A tryptophan sits on a helix of the Bacillus phosphocarrier protein HPr, offering its broad indole ring to an approaching binder. Valine and phenylalanine side chains lie beside it, and a neighbouring helix and loop carry several charged residues. This surface is our target, and the binder is a nanobody.

Target sequence: MRIEKNLIVTRKDGIYARPASEIVDGLKDYSCSVEFIFNDKKINAKSILQLMGLAVKRGAEIHVILDGEDADDALVFMQWFFK

Starting nanobody: EVQLLESGGGEVQPGGSLRLSCAASGFTVSSYNMSWYRQAPGKQREWVSTIFPDGDTYYAESVKGRFTISRDNAKNTLYLQMSSLRAEDTAVYYCAAFDAADGYVNPFRADSYQYWGQGTLVTVKP

The two are predicted to dock like this:
Amino acid sequence: MRIEKNLIVTRKDGIYARPASEIVDGLKDYSCSVEFIFNDKKINAKSILQLMGLAVKRGAEIHVILDGEDADDALVFMQWFFK
Amino acid sequence: EVQLLESGGGEVQPGGSLRLSCAASGFTVSSYNMSWYRQAPGKQREWVSTIFPDGDTYYAESVKGRFTISRDNAKNTLYLQMSSLRAEDTAVYYCAAFDAADGYVNPFRADSYQYWGQGTLVTVKP
């Protein structure tokens, strides 16, 4: 199952070191792949180094691609994280 | 001491409705992340729904539109209103809680939950 969704980065620190580590930790037990696209860069959202390299600030829109059998569950986590 | 006590389970025909209750003591339900989980025979425990202290609610895709999580702060009780029940909803349903003030964890993972009830059985007859 493949899901694509645009999400707004609502955390006041953007996707900075602490939010990046929280994303990696929150996603670690989902079997699906999770990719973020921002400014024409596609990265693995399960990699803290790649997440921090995007330098996404609060208010930015990211494109999220989830692919795997638990993609719908992982999307719920991502929507909660950026609620 | 924290305790969670589920009730309201029983047998129901397909398309029927049940309301599950989870009476909480030792903490205030509006201050904790509160969830329902279920476990069918031979299957892993599965997340059903979560209500957060701010009142926001989240649902597994399999129950969205059929189940409603709510709470009554005066009775310190969590509810799950189930409707349009199907055979695949047959399971033991568990109430679970963890303290929202414990910082960030993934609230949709069972491993995040500190407190669990003993469960109430819901059987949807074929």
């Amino acid at each position: 199952m493949r899901i694509e969704k645009n999400l707004i980065v609502t955390r006041k620190d953007g996707i900075y070191a602490r939010p990046a580590s929280e994303i990696v930790d929150g996603l670690k037990d989902y079997s699906c792949s999770v990719e973020f696209i921002f400014n024409d860069k596609k990265i693995n959202a399960k990699s803290i180094l790649q997440l921090m390299g995007l330098a996404v600030k609060r208010g930015a829109e990211i494109h999220v691609i989830l692919d795997g059998e638990d993609a719908d569950d992982a999307l719920v986590f991502m929507q909660w994280f950026f609620k | 001491e924290v305790q969670l006590l589920e009730s309201g389970g029983g047998e129901v025909q397909p398309g029927g409705s049940l309301r599950l209750s989870c009476a909480a003591s030792g903490f205030t339900v509006s201050s904790y992340n509160m969830s329902w989980y279920r476990q069918a025979p031979g299957k892993q425990r599965e997340w059903v729904s979560t209500i957060f202290p701010d009142g926001d609610t989240y649902y597994a895709e399999s129950v969205k539109g059929r189940f409603t999580i709510s709470r009554d702060n005066a009775k310190n009780t969590l509810y799950l209103q189930m409707s349009s029940l199907r055979a695949e909803d047959t399971a033991v349903y568990y109430c679970a809680a963890f303290d929202a003030a414990d910082g960030y964890v993934n609230p949709f993972r069972a491993d995040s939950y500190q407190y669990w009830g003993q469960g109430t059985l819901v059987t949807v007859k074929p």

Residues are numbered sequentially along each chain, without an antibody numbering scheme. All structures and binding effects here are computed, and only experiments could confirm them. Each mutant is made from, and compared with, the best design so far, called the template.

## Phe108 to Val

In the starting nanobody, Phe108 of the CDR3 loop rests against the target's Val76, Phe77 and Trp80, the tryptophan just described. Changing it to Val brings a large predicted loss. No reliable bound arrangement emerges, so we can only infer that a short, branched side chain cannot cover what the ring covers.

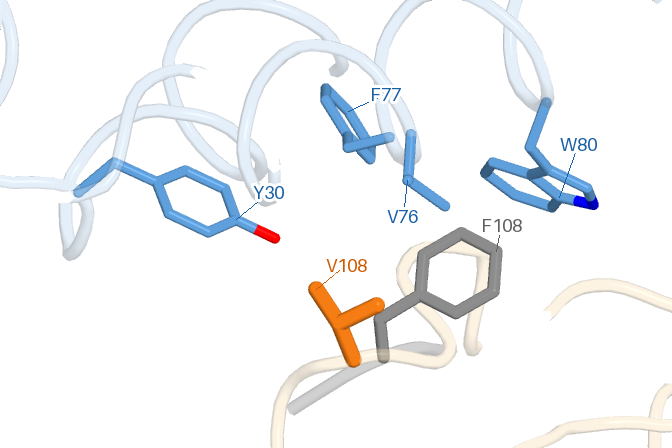
Phe108 to Val, laid onto the template's pose, with the old side chain gray, the new one orange, and target Tyr30, Val76, Phe77 and Trp80 blue. Dashes in these pictures mark polar contacts in a single prediction; the discussion ignores those that don't recur across predictions.

## Pro107 to Phe

The adjacent binder residue, Pro107, lies against target Trp80. With Phe in its place, predicted binding is greatly reduced. Again the complex cannot be modelled with confidence. Proline restricts the backbone, so the mutation may disturb the loop's shape as well as add bulk.

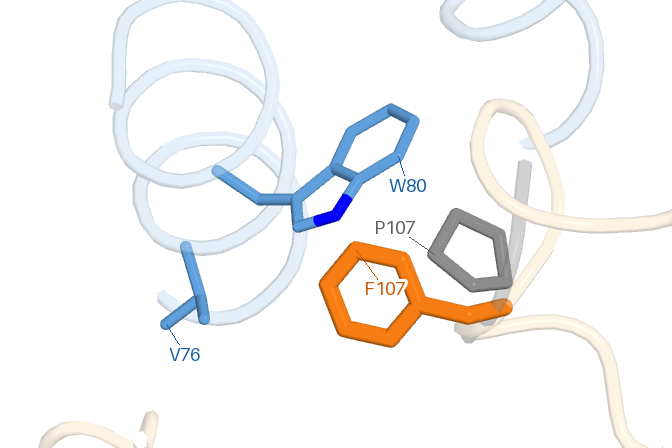
Pro107 to Phe, beside target Val76 and Trp80.

## Asp111 to Arg

Asp111 in CDR3 has no lasting contact with the target, and Arg reverses its charge. This mutant outperforms the template in silico and replaces it. Arg111 lies against target Asp29 and forms a salt bridge with it, the likely source of the gain. Meanwhile, binder Tyr104 picks up contact with target Arg11 and loses its hydrogen bond to the backbone of target Glu22.

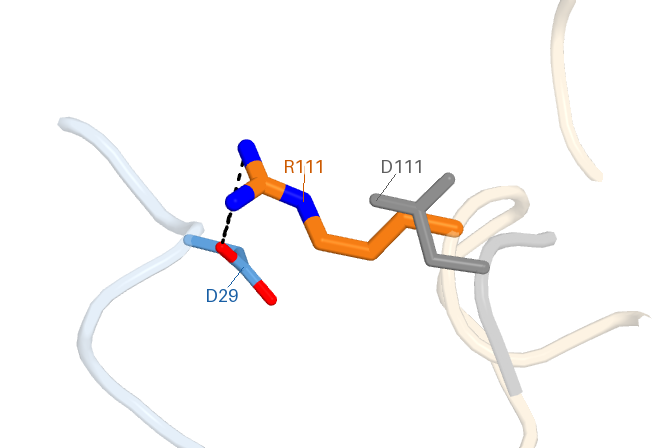
Asp111 to Arg, with target Asp29.

## Asp56 to Glu

Asp56 in CDR2 forms a salt bridge with target Lys83, and Glu lengthens it by one carbon. Predicted binding is essentially unchanged, so the template keeps Asp. The bridge persists, probably because the flexible lysine accommodates either length.

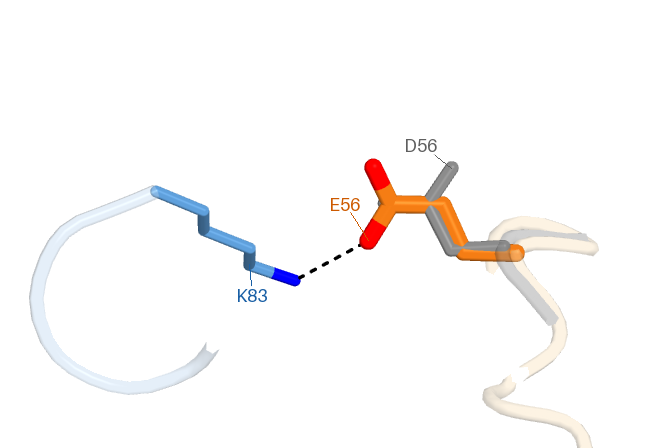
Asp56 to Glu, with target Lys83.

## Gly103 to Leu

Gly103 in CDR3 only grazes target Trp80. Giving it a leucine side chain has a negative predicted effect. Leu103 finds no steady partner, and neighbouring Tyr104 loses contact with target Phe81, suggesting that the loop shifts with nothing gained in return.

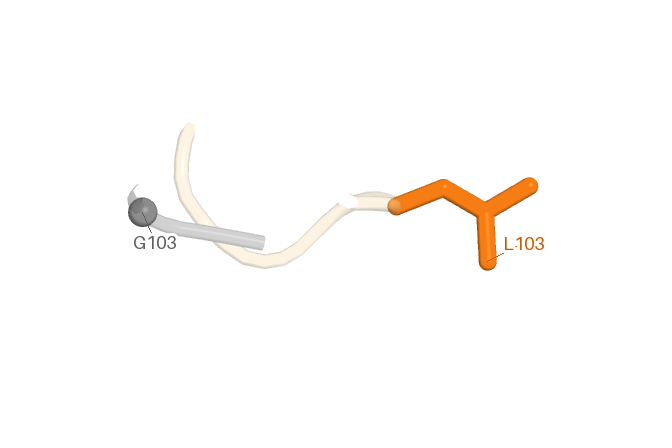
Gly103 to Leu, with the template laid onto the new pose and no target residue near enough to draw.

## Gly103 to Pro

The same glycine, at the fringe of target Trp80, now becomes Pro. The result is a poorer predicted binder, even though the Pro103 backbone hydrogen-bonds to target Arg11 and binder Tyr104 reaches target Arg18. These contacts do not explain the loss. Both replacements may remove backbone freedom that glycine gives the loop.

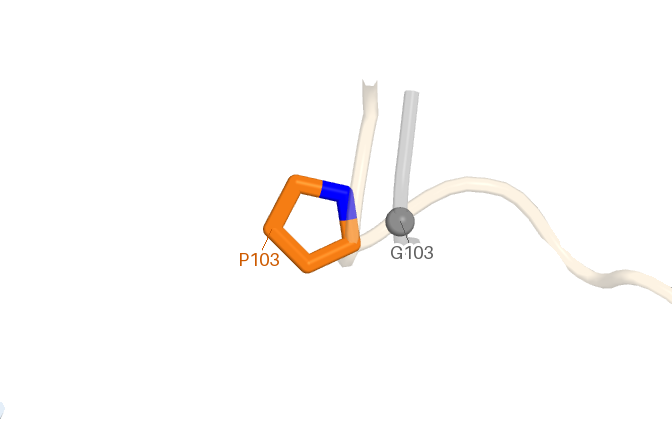
Gly103 to Pro, with no target residue close enough to be drawn.

## Asn106 to Phe

Asn106 in CDR3 hydrogen-bonds to target Tyr30 and the Gly26 backbone, while nestling against Gly26 and Phe77. The Phe mutant underperforms badly in silico. Its ring touches target Glu22, Asp25, Gly26, Phe77 and Trp80 but cannot make those hydrogen bonds. Binder Arg111 also loses its salt bridge to Asp29, and Tyr104 leaves target Arg11. Broader contact apparently cannot replace a precise polar fit.

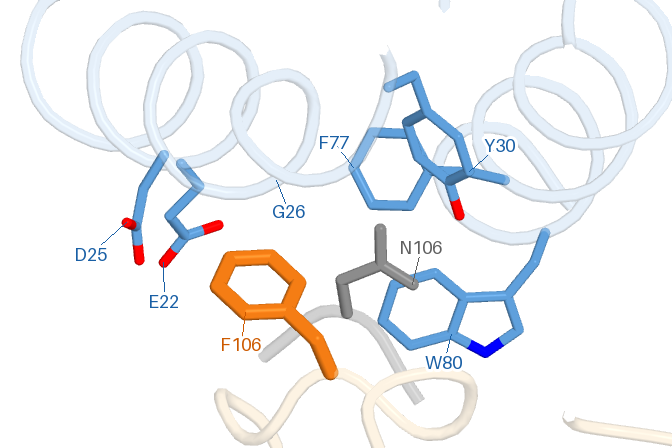
Asn106 to Phe, among target Glu22, Asp25, Gly26, Tyr30, Phe77 and Trp80.

## Phe108 to Leu

We return to binder Phe108, which covers target Val76, Phe77 and Trp80, and substitute Leu. Predicted binding falls sharply. Leu108 still meets Val76 and Phe77 but misses Trp80, and binder Tyr104 loses target Arg11. Taken with the Val mutant, this suggests that the position needs the reach and flat face of a ring.

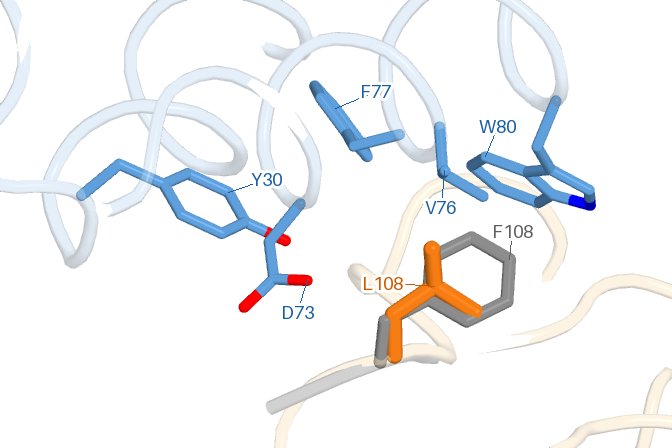
Phe108 to Leu, with target Tyr30, Asp73, Val76, Phe77 and Trp80.

## Tyr58 to Ile

Tyr58 in CDR2 leans on target Val76 and Trp80. Replacing it with Ile causes a large predicted loss. Ile58 holds no steady contact, and binder Asn106 no longer sits snugly against target Gly26. Although hydrophobic, isoleucine is probably too short to bridge the gap.

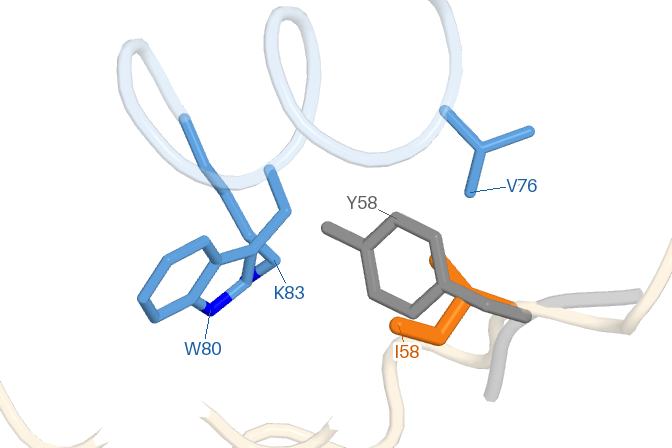
Tyr58 to Ile, with target Val76, Trp80 and Lys83.

## Arg109 to Ile

In the template, Arg109 of CDR3 touches target Asp29, without the salt bridge it makes in the starting design. With Ile here, predicted binding is improved, and the mutation is carried forward. Ile109 contacts both Asp29 and Tyr30 of the target. Since Arg111 already pairs with Asp29, a nonpolar group against the tyrosine may be more useful than another positive charge.

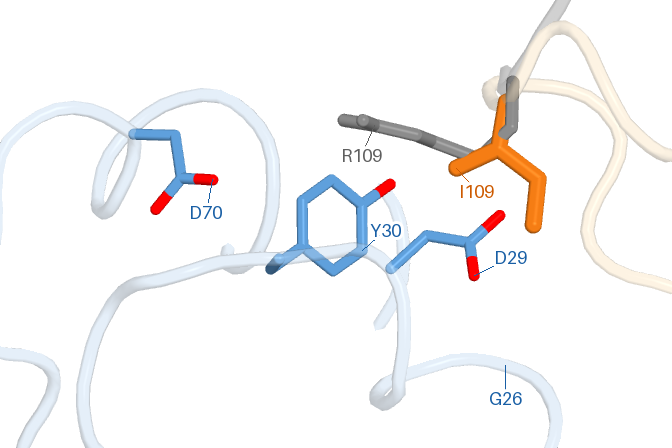
Arg109 to Ile, with target Gly26, Asp29, Tyr30 and Asp70.

## Arg111 to Glu

Binder Arg111 now pairs with target Asp29 and hydrogen-bonds to the Asp25 backbone, close to the like charge of Lys28. Switching it to Glu has a strongly negative predicted effect. Glu111 disengages, plausibly repelled by the target's aspartates. Binder Asn106 gains a hydrogen bond to Asp29, but Tyr104, Asn106 and Ile109 lose their packing against target Arg11, Gly26 and Tyr30, respectively.

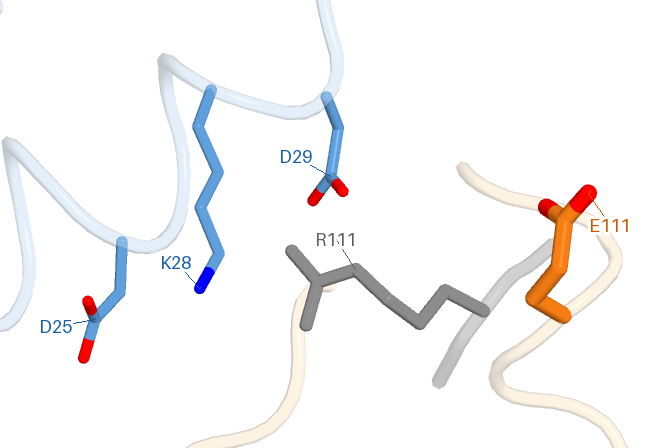
Arg111 to Glu, with target Asp25, Lys28 and Asp29.

## Phe52 to Glu and Arg111 to Tyr

Phe52 in CDR2 touches target Trp80, while Arg111 engages target Asp25 and Asp29. Changing them to Glu and Tyr gives a far poorer predicted binder. Glu52 hydrogen-bonds to Trp80 and forms a salt bridge with target Lys83, which also bonds to binder Tyr58, but Tyr111 merely brushes Asp29. Losing the arginine or partly burying a new charge could outweigh the added bonds; this mutant cannot separate the two.

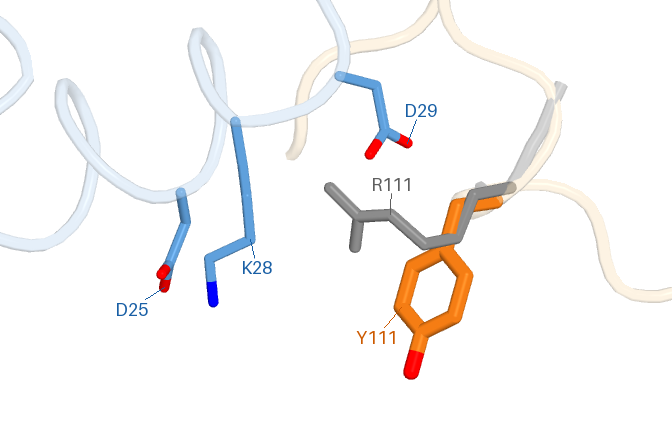
Arg111 to Tyr, with target Asp25, Lys28 and Asp29.

## Tyr104 to Phe and Arg111 to Asp

Tyr104 in CDR3 contacts target Arg11, Glu22, Trp80 and Phe81. It loses its hydroxyl here, while Arg111, the partner of target Asp29, reverts to Asp. Predicted binding is about the same, and the template stays. Phe104 exchanges Arg11 for target Asp25, Gly26 and Phe77, Asp111 has no steady partner, and binder Asn106 loses its packing against Gly26. Phe104 may offset the missing arginine, but it is not tested alone.

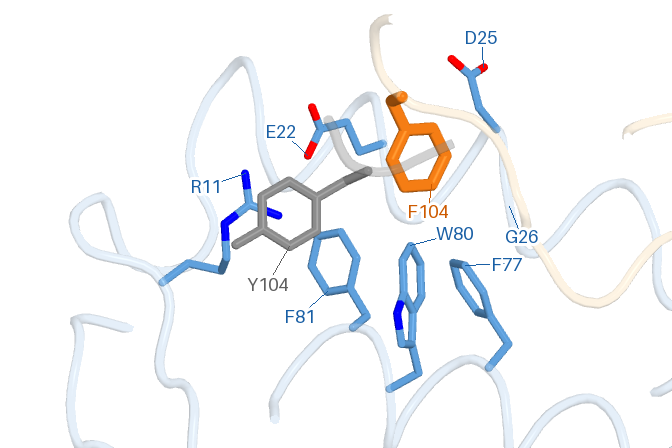
Tyr104 to Phe, among target Arg11, Glu22, Asp25, Gly26, Phe77, Trp80 and Phe81.

## Asp54 to Leu and Arg111 to Lys

Asp54 in CDR2, in only faint contact with target Lys83, becomes Leu, and Arg111, bonded to target Asp25 and Asp29, becomes Lys. The pair produces a large predicted loss. Lys111 keeps the Asp29 salt bridge and stays near target Lys28, but lacks the backbone hydrogen bond. Leu54 makes no lasting contact, and binder Tyr104 loses target Arg11. Positive charge alone may be insufficient at 111, though removing Asp54 could also be responsible.

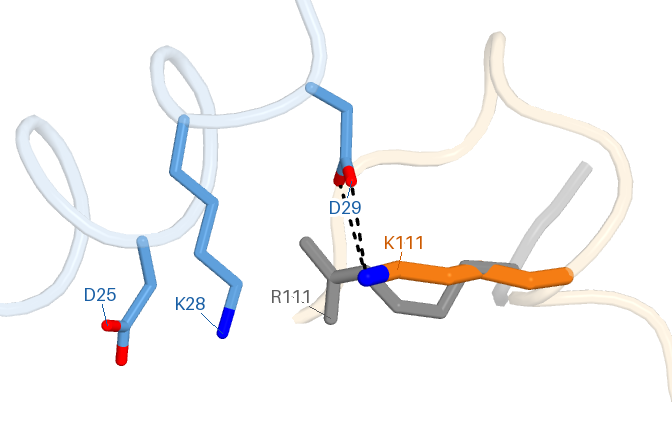
Arg111 to Lys, with target Asp25, Lys28 and Asp29.

## Asn106 to Trp

Binder Asn106, hydrogen-bonded to target Gly26 and Tyr30, now takes the largest side chain. Predicted binding is much reduced. Trp106 spreads over target Glu22, Asp25, Gly26, Phe77, Trp80 and Phe81 and hydrogen-bonds to Asp25. However, the original bonds vanish and binder Tyr104 loses target Arg11 and Phe81, so the indole may be crowding its neighbour.

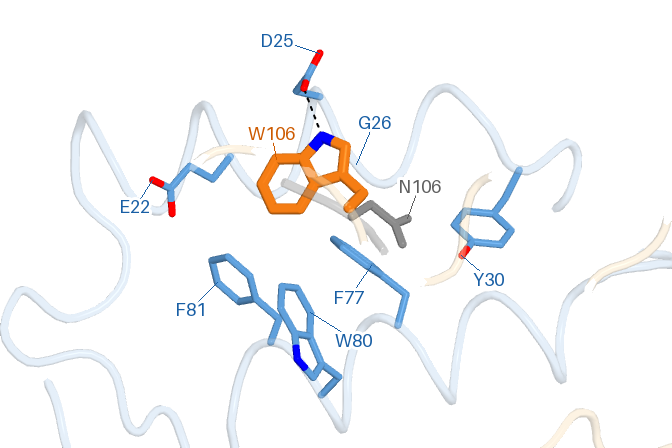
Asn106 to Trp, among target Glu22, Asp25, Gly26, Tyr30, Phe77, Trp80 and Phe81.

## Asn106 to Ser

Ser offers a smaller polar group where binder Asn106 links target Gly26 and Tyr30. This mutant underperforms by a wide margin in silico. Ser106 retains only the contact with target Phe77, and binder Ile109 parts from Tyr30. Serine can form hydrogen bonds, but seems too short to reach these partners.

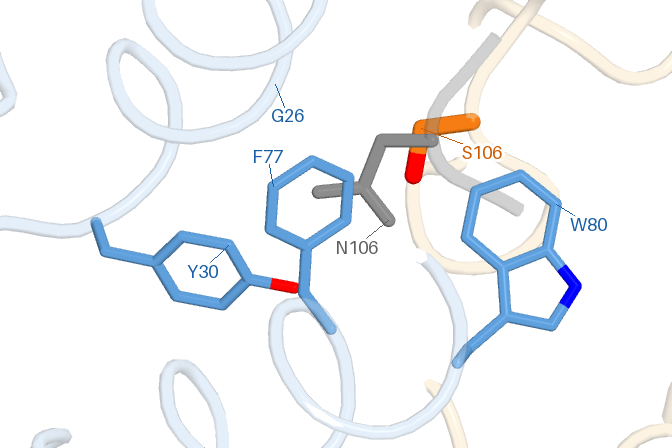
Asn106 to Ser, with target Gly26, Tyr30, Phe77 and Trp80.

## Asn106 to Met and Ile109 to His

Met replaces Asn106, the partner of target Gly26 and Tyr30, while His replaces Ile109, which rests on target Asp29 and Tyr30. The predicted effect is strongly negative. Met106 touches target Asp25, Gly26 and Phe77, and His109 hydrogen-bonds to Asp29 and the Gly26 backbone. Neither holds Tyr30, and binder Tyr104 loses target Arg11 and Phe81. Removing Asn106 could suffice to explain this, leaving the effect of His109 unknown.

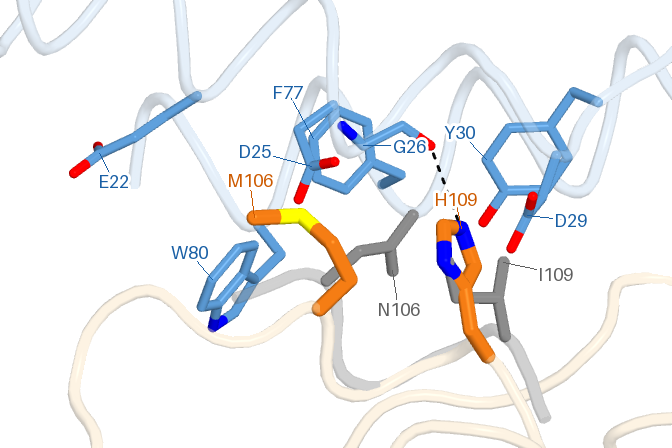
Asn106 to Met and Ile109 to His, with target Glu22, Asp25, Gly26, Asp29, Tyr30, Phe77 and Trp80.

## Pro107 to Asn and Phe108 to Leu

Binder Pro107 and Phe108 both press against target Trp80, and Phe108 also covers Val76 and Phe77. With Asn and Leu in their places, predicted binding drops steeply. There is no dependable model of the complex to inspect. Leu108 is already costly alone, so the share due to Asn107 is unclear.

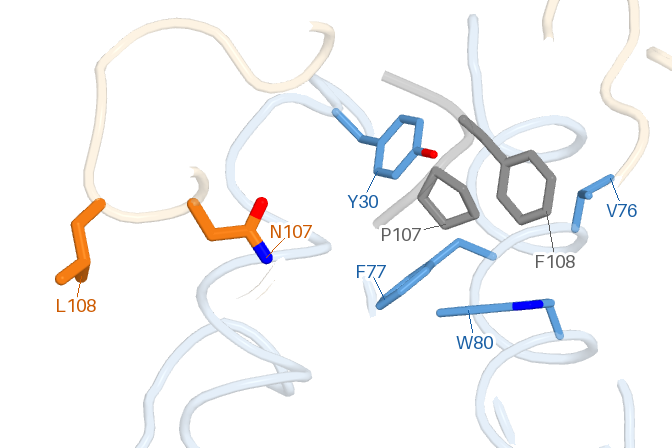
Pro107 to Asn and Phe108 to Leu, laid onto the template's pose, with target Tyr30, Val76, Phe77 and Trp80.

## Ser31 to Thr and Phe52 to Ala

Ser31 in CDR1, which has no steady target contact, becomes Thr, and Phe52, which touches target Trp80, is trimmed to Ala. The mutant is a better predicted binder and becomes the template. Neither new residue holds the target, but binder Tyr58 gains a hydrogen bond to target Lys83. Removing the ring may give Tyr58 room to settle. Yet that bond also appears in the much poorer mutant containing Glu52, so it is an incomplete explanation, and neither mutation can be credited alone.

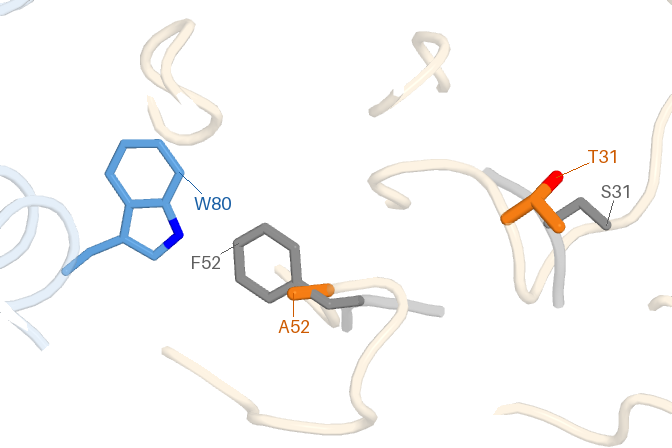
Ser31 to Thr and Phe52 to Ala, with target Trp80.

## What the predictions favor

The best design carries Ser31 to Thr, Phe52 to Ala, Arg109 to Ile and Asp111 to Arg. Its predicted binding is greatly improved over the start, and its interface is modelled with confidence.

Final nanobody: EVQLLESGGGEVQPGGSLRLSCAASGFTVSTYNMSWYRQAPGKQREWVSTIAPDGDTYYAESVKGRFTISRDNAKNTLYLQMSSLRAEDTAVYYCAAFDAADGYVNPFIARSYQYWGQGTLVTVKP

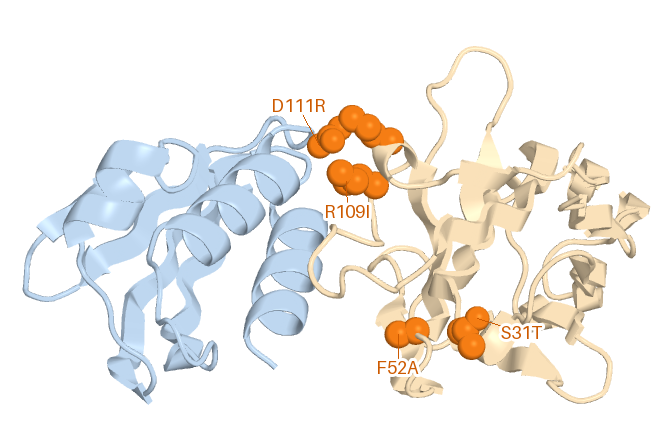
The final complex, with the target pale blue, the binder pale orange and the side chains that differ from the start as orange spheres.

The predictions favor rings against the target's hydrophobic patch of Val76, Phe77 and Trp80. Binder Phe108, Tyr58 and Pro107 supply them, with framework Trp47 also touching Val76. Smaller aliphatic residues at 58 or 108, or a bulky Phe at 107, bring large predicted losses. The ring at 52 appears dispensable, at least alongside Thr31.

On the neighbouring helix and loop, the target appears to reward exact polar geometry. Binder Asn106 bonds to target Tyr30 and the Gly26 backbone, and every replacement tried fares far worse in silico, even those touching more of the surface. Arg is favored at 111, where it forms salt bridges with target Asp25 and Asp29 in the final design, and nonpolar Ile at 109, against Tyr30.

At the edges, the best design keeps an aromatic residue at 104, flexible Gly at 103, and acidic residues at 54 and 56 facing target Lys83, with either Asp or Glu serving at 56. The predictions argue against enlarging or stiffening Gly103, placing Glu at 111, or trading the hydrogen bonds of Asn106 for bulk.